# Side-chain recognition in a minibinder for methyltransferase H

The target was ribosomal RNA small subunit methyltransferase H from Chlamydiota, in a sequence that may represent a single domain.

Target sequence: MTHNRLQIEHVSILVEEMLHFFQNSQLSTFFDGTLGAGGHAKAILEAHPEIQRFIGCDKDPEALEIASRVLEPWKDKVELIQGNFASLDQYLNERNIQHVDGFFLT

The starting binder was a helical protein of 88 residues: MTPKELLIDIFKKHQEATKAIKNKESLEVVAEKALAFGAAALDFVDSEELQAAYDEFKRRAKEGKMSYKDARRFINKVLGDFARAMMQ

Predicted starting complex, target first:
Amino acid sequence: MTHNRLQIEHVSILVEEMLHFFQNSQLSTFFDGTLGAGGHAKAILEAHPEIQRFIGCDKDPEALEIASRVLEPWKDKVELIQGNFASLDQYLNERNIQHVDGFFLT
Amino acid sequence: MTPKELLIDIFKKHQEATKAIKNKESLEVVAEKALAFGAAALDFVDSEELQAAYDEFKRRAKEGKMSYKDARRFINKVLGDFARAMMQ
């Protein structure tokens, strides 16, 4: 158990792998807990125009600033949070979001 | 199972559970999918509180006392506990 947990926290997922995983999904609400500069977020928003609400978070305010510019074309459906994805359930509660259709944590 | 495969499996089980609710599948199917997500997370998150929530949800489902709202609440708890464990 503990070995699997430690190994998972170091996993890297390529954009192409993420897109493949969600390719047959209908995504209305999506959460990206490791937003970074917005590369994965841009890719998923491009592939899934049906997304109505995208929430991304990152602890790094400089990353959020870059992501805000990268994701500007989707600003009406995107919310960026400075914070730790460990608070994911709190973020959903505060926004009265009952569930997400997909999430990404790396 | 590799660490990447385990993580993808957890994402998949979450997706299957949320899709079952969205598609209004039977409450029995929804419960099955939600419990599969919970079980996969419990292999990662060694938590007595999450195990208790899992057992309670399973009991309610077997008694016919589970709703779509109950399933969504359980799935969100599993997700939150998993996210917190990922940060450790």

The site on the target combined nonpolar residues, including Phe21, Leu88 and Phe103, with an N-terminal loop around Ile8 and a largely polar loop from Gln98 to Asp101. The binder faced it mainly with helices 1 and 4. All structures and binding outcomes were computational estimates, and none was measured. Each step mutated the best binder so far, called the baseline, and was compared with it.

## Step 1: Thr18Lys + Asp43Met

Binder Thr18, in helix 1, rested against target His99, while Asp43, in helix 2, had no steady partner. Changing them to lysine and methionine was predicted to destabilize the complex greatly. No reliable binding pose emerged, so neither mutation could be singled out.

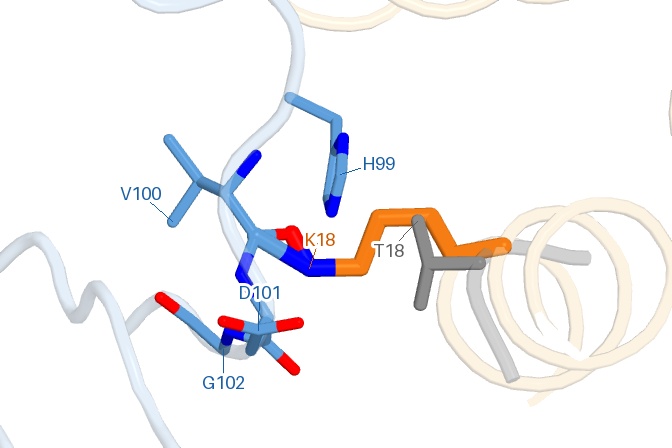
Thr18Lys near target His99, Val100 and Asp101, with the old side chain gray, the new one orange and target residues blue. Each close-up shows one of several predicted models, with close polar atoms joined by dashes; a bond that most other predictions lack is treated as absent in the text.

## Step 2: Phe11Gln

Glutamine replaced Phe11, which reached from helix 1 to target Phe21, Phe103 and Phe104. Predicted stability was about the same, and the baseline stood. Gln11 touched Phe103 and hydrogen-bonded to its backbone, which may have offset the lost aromatic packing.

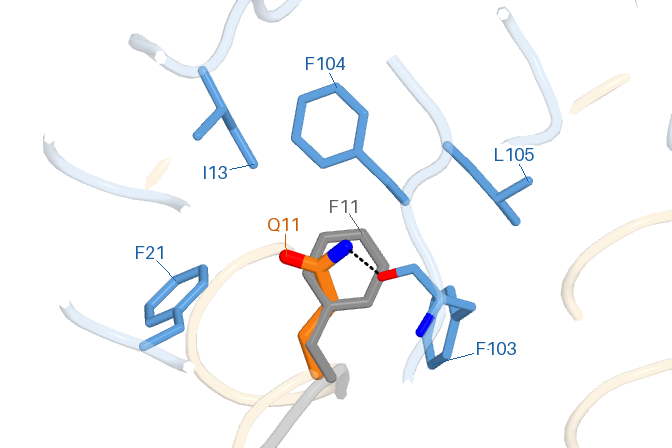
Phe11Gln beside target Phe21, Phe103 and Phe104.

## Step 3: Ile21Leu

Binder Ile21, in helix 1, had no lasting contact with the target. Its mutation to leucine was expected to help, and the variant became the baseline. Leu21 lay against target His99, as did binder Lys22. Moving the side-chain branch one carbon outward probably let it reach the histidine ring.

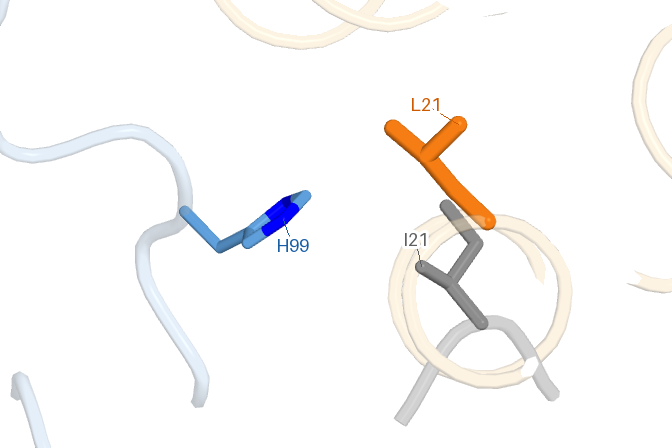
Ile21Leu beside target His99.

## Step 4: Phe11Ile + Phe37Val

Binder Phe11 now touched target Ile13, Phe21, Phe103, Phe104 and Leu105, and Phe37 in helix 2 also met Phe103. Substituting isoleucine and valine, respectively, was predicted to destabilize the complex. Ile11 reached target Phe21, Phe22 and Phe103, while Val37 lost steady contact. Thinner packing at either position could have been responsible.

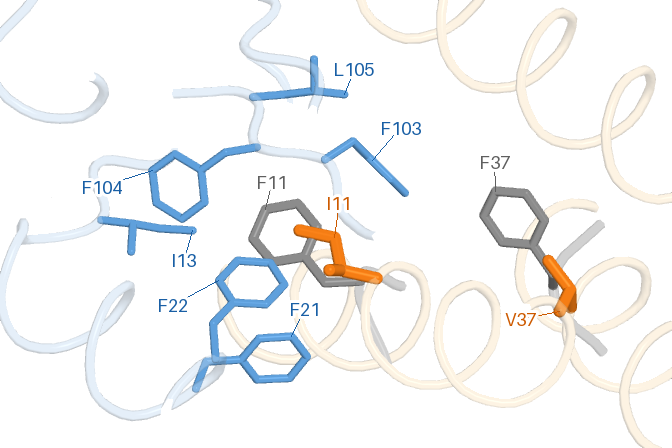
Phe11Ile + Phe37Val with target Phe21, Phe22, Phe103 and Phe104.

## Step 5: Lys4Met

Lys4, in helix 1, lay against target Val11, hydrogen-bonded to the Ser12 backbone and formed a salt bridge with Glu17. Methionine here was expected to hurt badly. It packed against target Val11 and Ile13, but nonpolar contact apparently could not replace the interactions of a charged amino group.

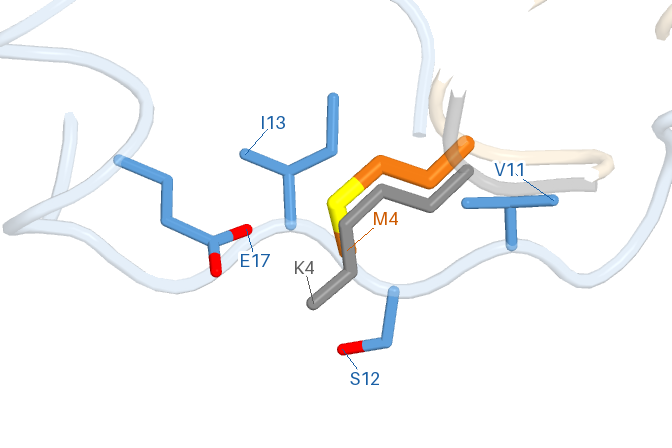
Lys4Met among target Val11, Ser12, Ile13 and Glu17.

## Step 6: Phe11Ile

Isoleucine alone replaced binder Phe11 in the target's aromatic cluster. The prediction was a less stable complex. Ile11 kept target Phe21, Phe103 and Phe104 but lost Ile13 and Leu105, suggesting that a short side chain branched near the backbone fitted less well.

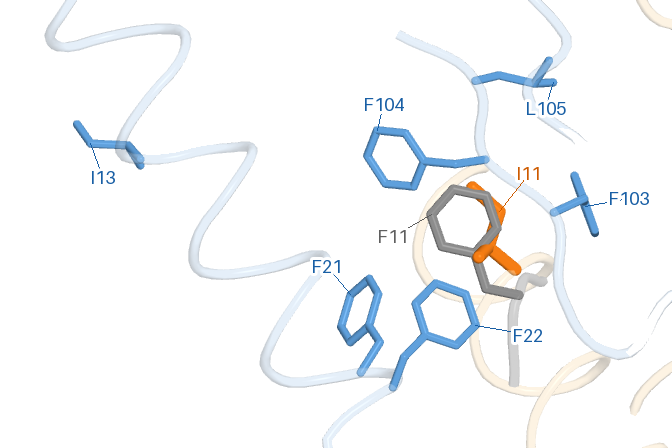
Phe11Ile with target Ile13, Phe21, Phe103, Phe104 and Leu105.

## Step 7: Lys4Gly

Glycine removed the binder side chain that engaged target Val11, Ser12 and Glu17. This was expected to hurt. Gly4 only grazed Val11, again pointing to the value of lysine's polar interactions. The contacts did not explain why methionine had fared worse.

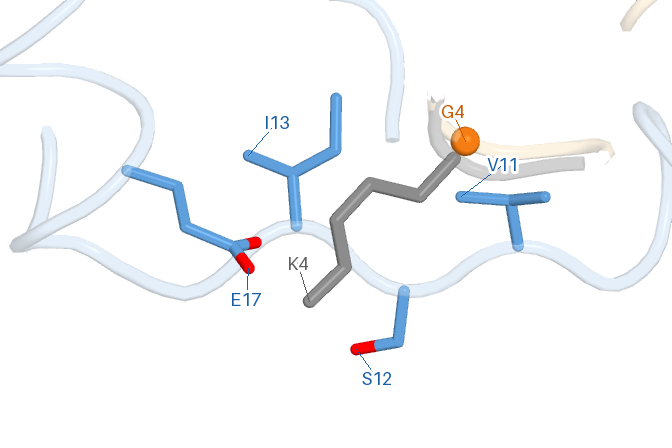
Lys4Gly near target Val11, Ser12 and Glu17.

## Step 8: Leu21Ile + Lys22Glu

Binder Leu21 and Lys22 both touched target His99, and Lys22 formed a salt bridge with Asp101. Restoring isoleucine and introducing glutamate was predicted to destabilize the complex severely. Ile21 lost its contact, and Glu22 put a negative charge near Asp101. Both lost packing and repulsion may have contributed.

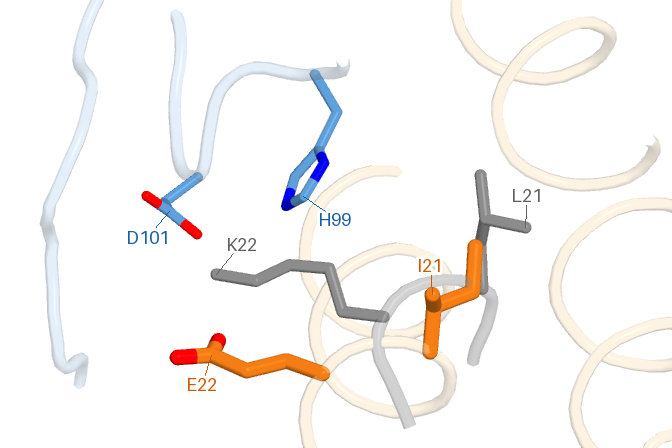
Leu21Ile + Lys22Glu opposite target His99 and Asp101.

## Step 9: Phe11Leu + Leu79Phe

This step swapped residue types between binder Phe11, in the aromatic cluster, and Leu79, which reached from helix 4 to target Leu88, Val100 and Phe103. A large loss of stability was predicted. The variant could not be placed with confidence, leaving the cause unresolved.

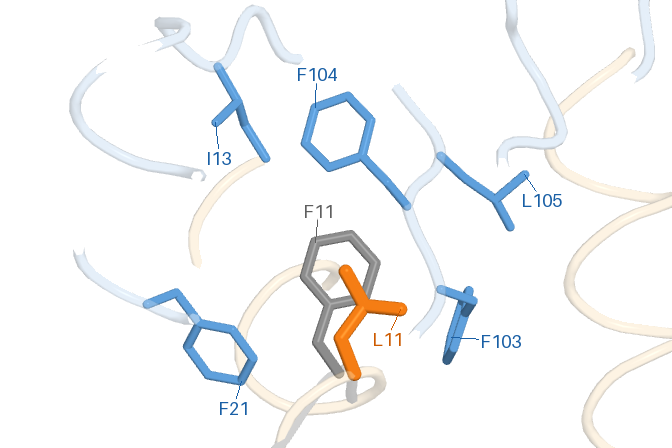
Phe11Leu, superimposed on the baseline pose, near target Phe21, Phe103 and Phe104.

## Step 10: Pro3Val

Valine replaced Pro3, which only brushed target Gln7 and Val11 from the start of helix 1. The mutation was expected to hurt considerably. Val3 packed against target Ile8 and Val11, while binder Leu7 lost target Ile13. These shifts hardly explained so large an effect, though proline may have helped define the start of the helix.

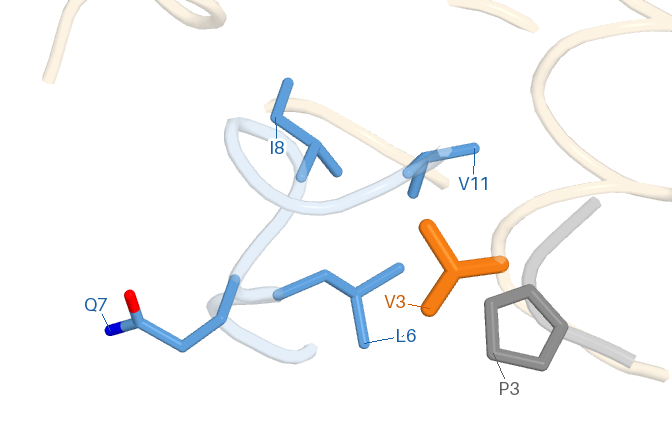
Pro3Val beside target Gln7, Ile8 and Val11.

## Step 11: Ala85Trp

Ala85, in helix 4, made a backbone hydrogen bond to target Arg5. With tryptophan there, predicted stability barely moved, and the mutation was not kept. The ring lay against target Asn4, Arg5 and Ile8, perhaps merely trading the hydrogen bond for peripheral packing.

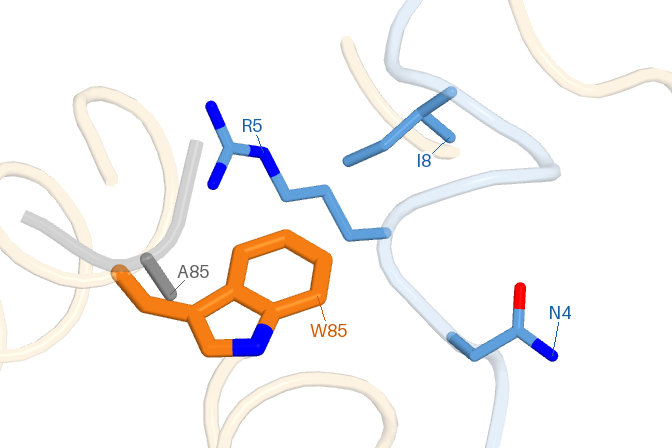
Ala85Trp with target Asn4, Arg5 and Ile8.

## Step 12: Lys22Glu

Binder Lys22, the partner of target His99 and Asp101, became glutamate with Leu21 left in place. This was predicted to be strongly destabilizing. Glu22 again sat near Asp101, and Leu21 lost its contact with His99. Turning a salt bridge into a repulsion was the likely cause, and could by itself account for step 8.

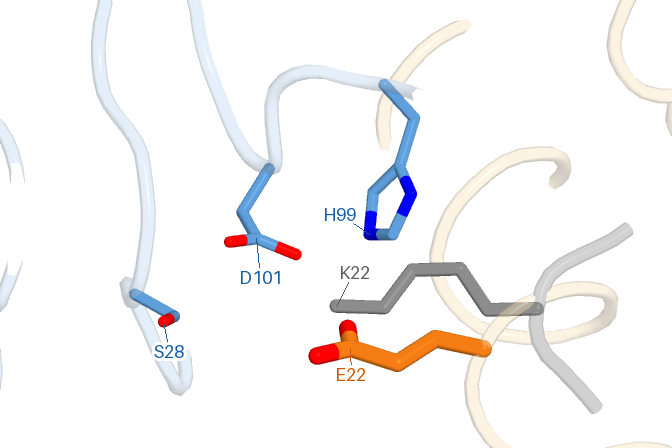
Lys22Glu near target Ser28, His99 and Asp101.

## Step 13: Arg72Leu

Arg72, in helix 4, touched and hydrogen-bonded to target Gln98. Leucine was expected neither to help nor to hurt, so the baseline stayed. Leu72 kept the packing without the hydrogen bond, which suggested that the bond contributed little.

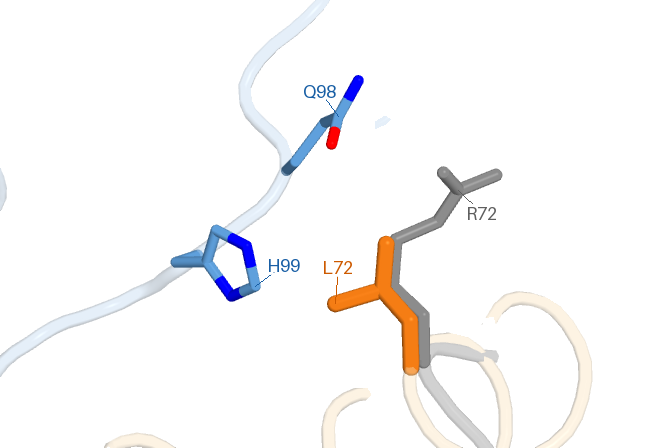
Arg72Leu beside target Gln98 and His99.

## Step 14: Phe11Arg

Arginine took the place of binder Phe11 amid the nonpolar residues around target Phe103. The complex was predicted to be far less stable. Arg11 retained only target Phe21 and Phe103. Since neutral glutamine had been tolerated, the likely cost was burying a bulky charged group without a partner.

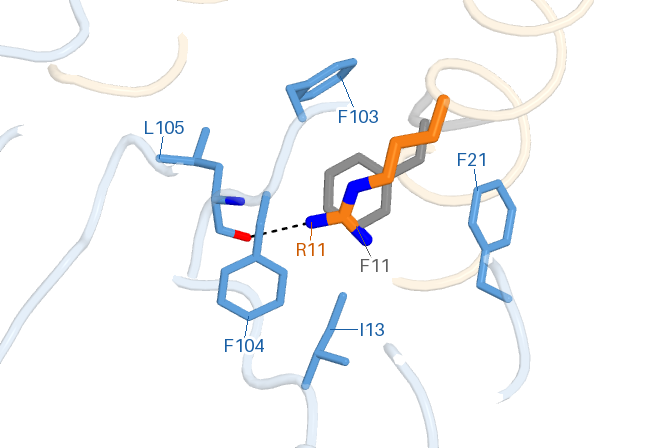
Phe11Arg among target Phe21, Phe103 and Phe104.

## Step 15: Phe44Ala

Phe44, in helix 2, lay against target Asn4 and Ile8, and its backbone hydrogen-bonded to Thr2 and Arg5. Trimming it to alanine was predicted to stabilize the complex, and the mutation joined Ile21Leu in the baseline. Ala44 touched only target Ile8. The contacts did not explain the gain, although less bulk may have eased crowding of the target's N-terminal segment.

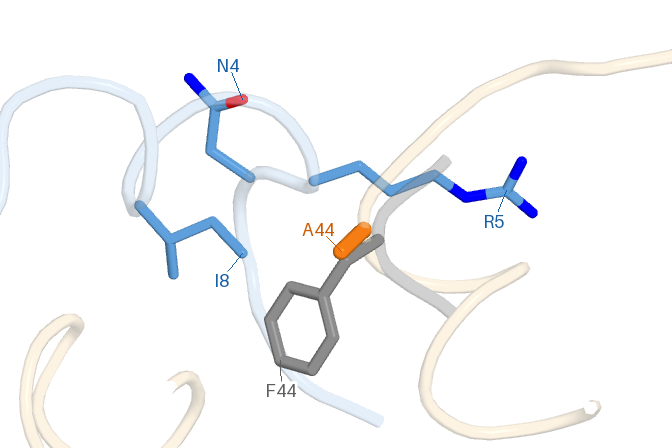
Phe44Ala near target Asn4, Arg5 and Ile8.

## Step 16: Met87Leu

Leucine replaced Met87, which met target Cys57 from the end of helix 4. No appreciable change in stability was predicted, and methionine was retained. Leu87 touched target Gly33 and made a backbone hydrogen bond to Lys59, apparently an even exchange.

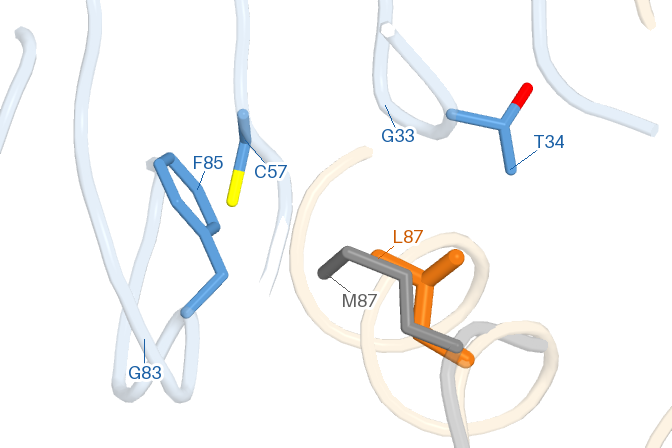
Met87Leu with target Gly33, Cys57 and Phe85.

## Step 17: Phe11Met + Arg84Lys

Binder Phe11 contacted target Ile13, Phe21, Phe103 and Phe104, while Arg84 in helix 4 hydrogen-bonded to the backbone of target Ala86. Methionine and lysine in their places were expected to help, and both were carried forward. Met11 settled against target Phe21, Phe22 and Phe103, whereas Lys84 only skimmed Phe85 and Ala86. Binder Ala83 also gained contact with target Leu105. A flexible thioether may have suited the aromatic rings, but neither mutation was tested alone.

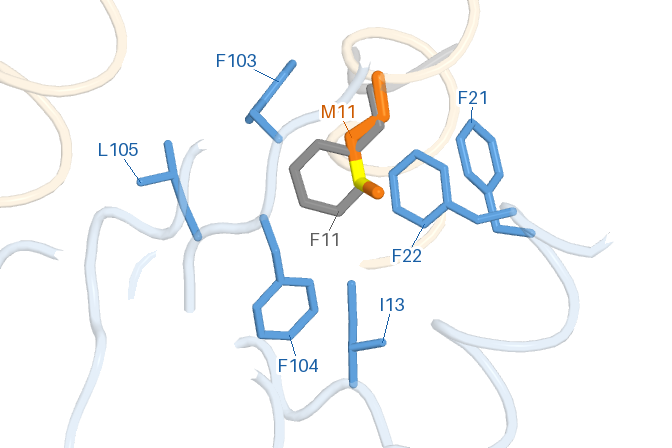
Phe11Met among target Phe21, Phe22 and Phe103.

## Step 18: Leu79Val

Binder Leu79, packed against target Leu88, Val100 and Phe103, was shortened to valine. This was predicted to destabilize the complex, and leucine stayed. Val79 exchanged target Val100 for Phe31 and kept the other partners. Its shorter reach or lower helix propensity may have been the cause.

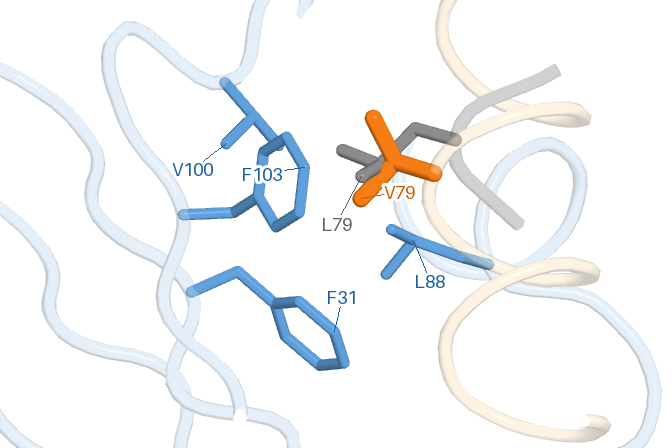
Leu79Val with target Phe31, Leu88, Val100 and Phe103.

## Phe11Met + Ile21Leu + Phe44Ala + Arg84Lys

The best design overall was the baseline set in step 17. It was predicted to form a much more stable complex than the starting binder, with a confidently modelled interface.

Final sequence: MTPKELLIDIMKKHQEATKALKNKESLEVVAEKALAFGAAALDAVDSEELQAAYDEFKRRAKEGKMSYKDARRFINKVLGDFAKAMMQ

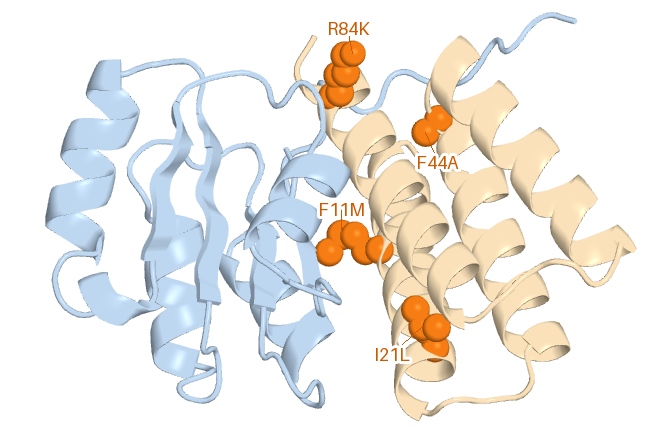
The whole final complex, with the target pale blue, the binder pale orange and the side chains that differ from the start as orange spheres.

## What the target asked of a binder

The predictions favored a nonpolar center flanked by salt bridges. Binder positions 11 and 79, together with the untested Phe82, covered the surface around target Phe103. Position 11 did best with methionine, in the company of Lys84. Phenylalanine and glutamine were comparable there, while isoleucine and especially arginine were disfavored. At position 79, leucine was preferred to valine.

On the flanks, the predictions favored lysine at binder positions 4 and 22, facing target Glu17 and Asp101, along with Leu21 against target His99, proline at position 3 and a small residue at 44. The substitutions tried at 72, 85 and 87 made little difference. They argued against removing the charge at 4, reversing it at 22, placing one in the aromatic cluster, or assuming that more contact at the rim would strengthen predicted binding.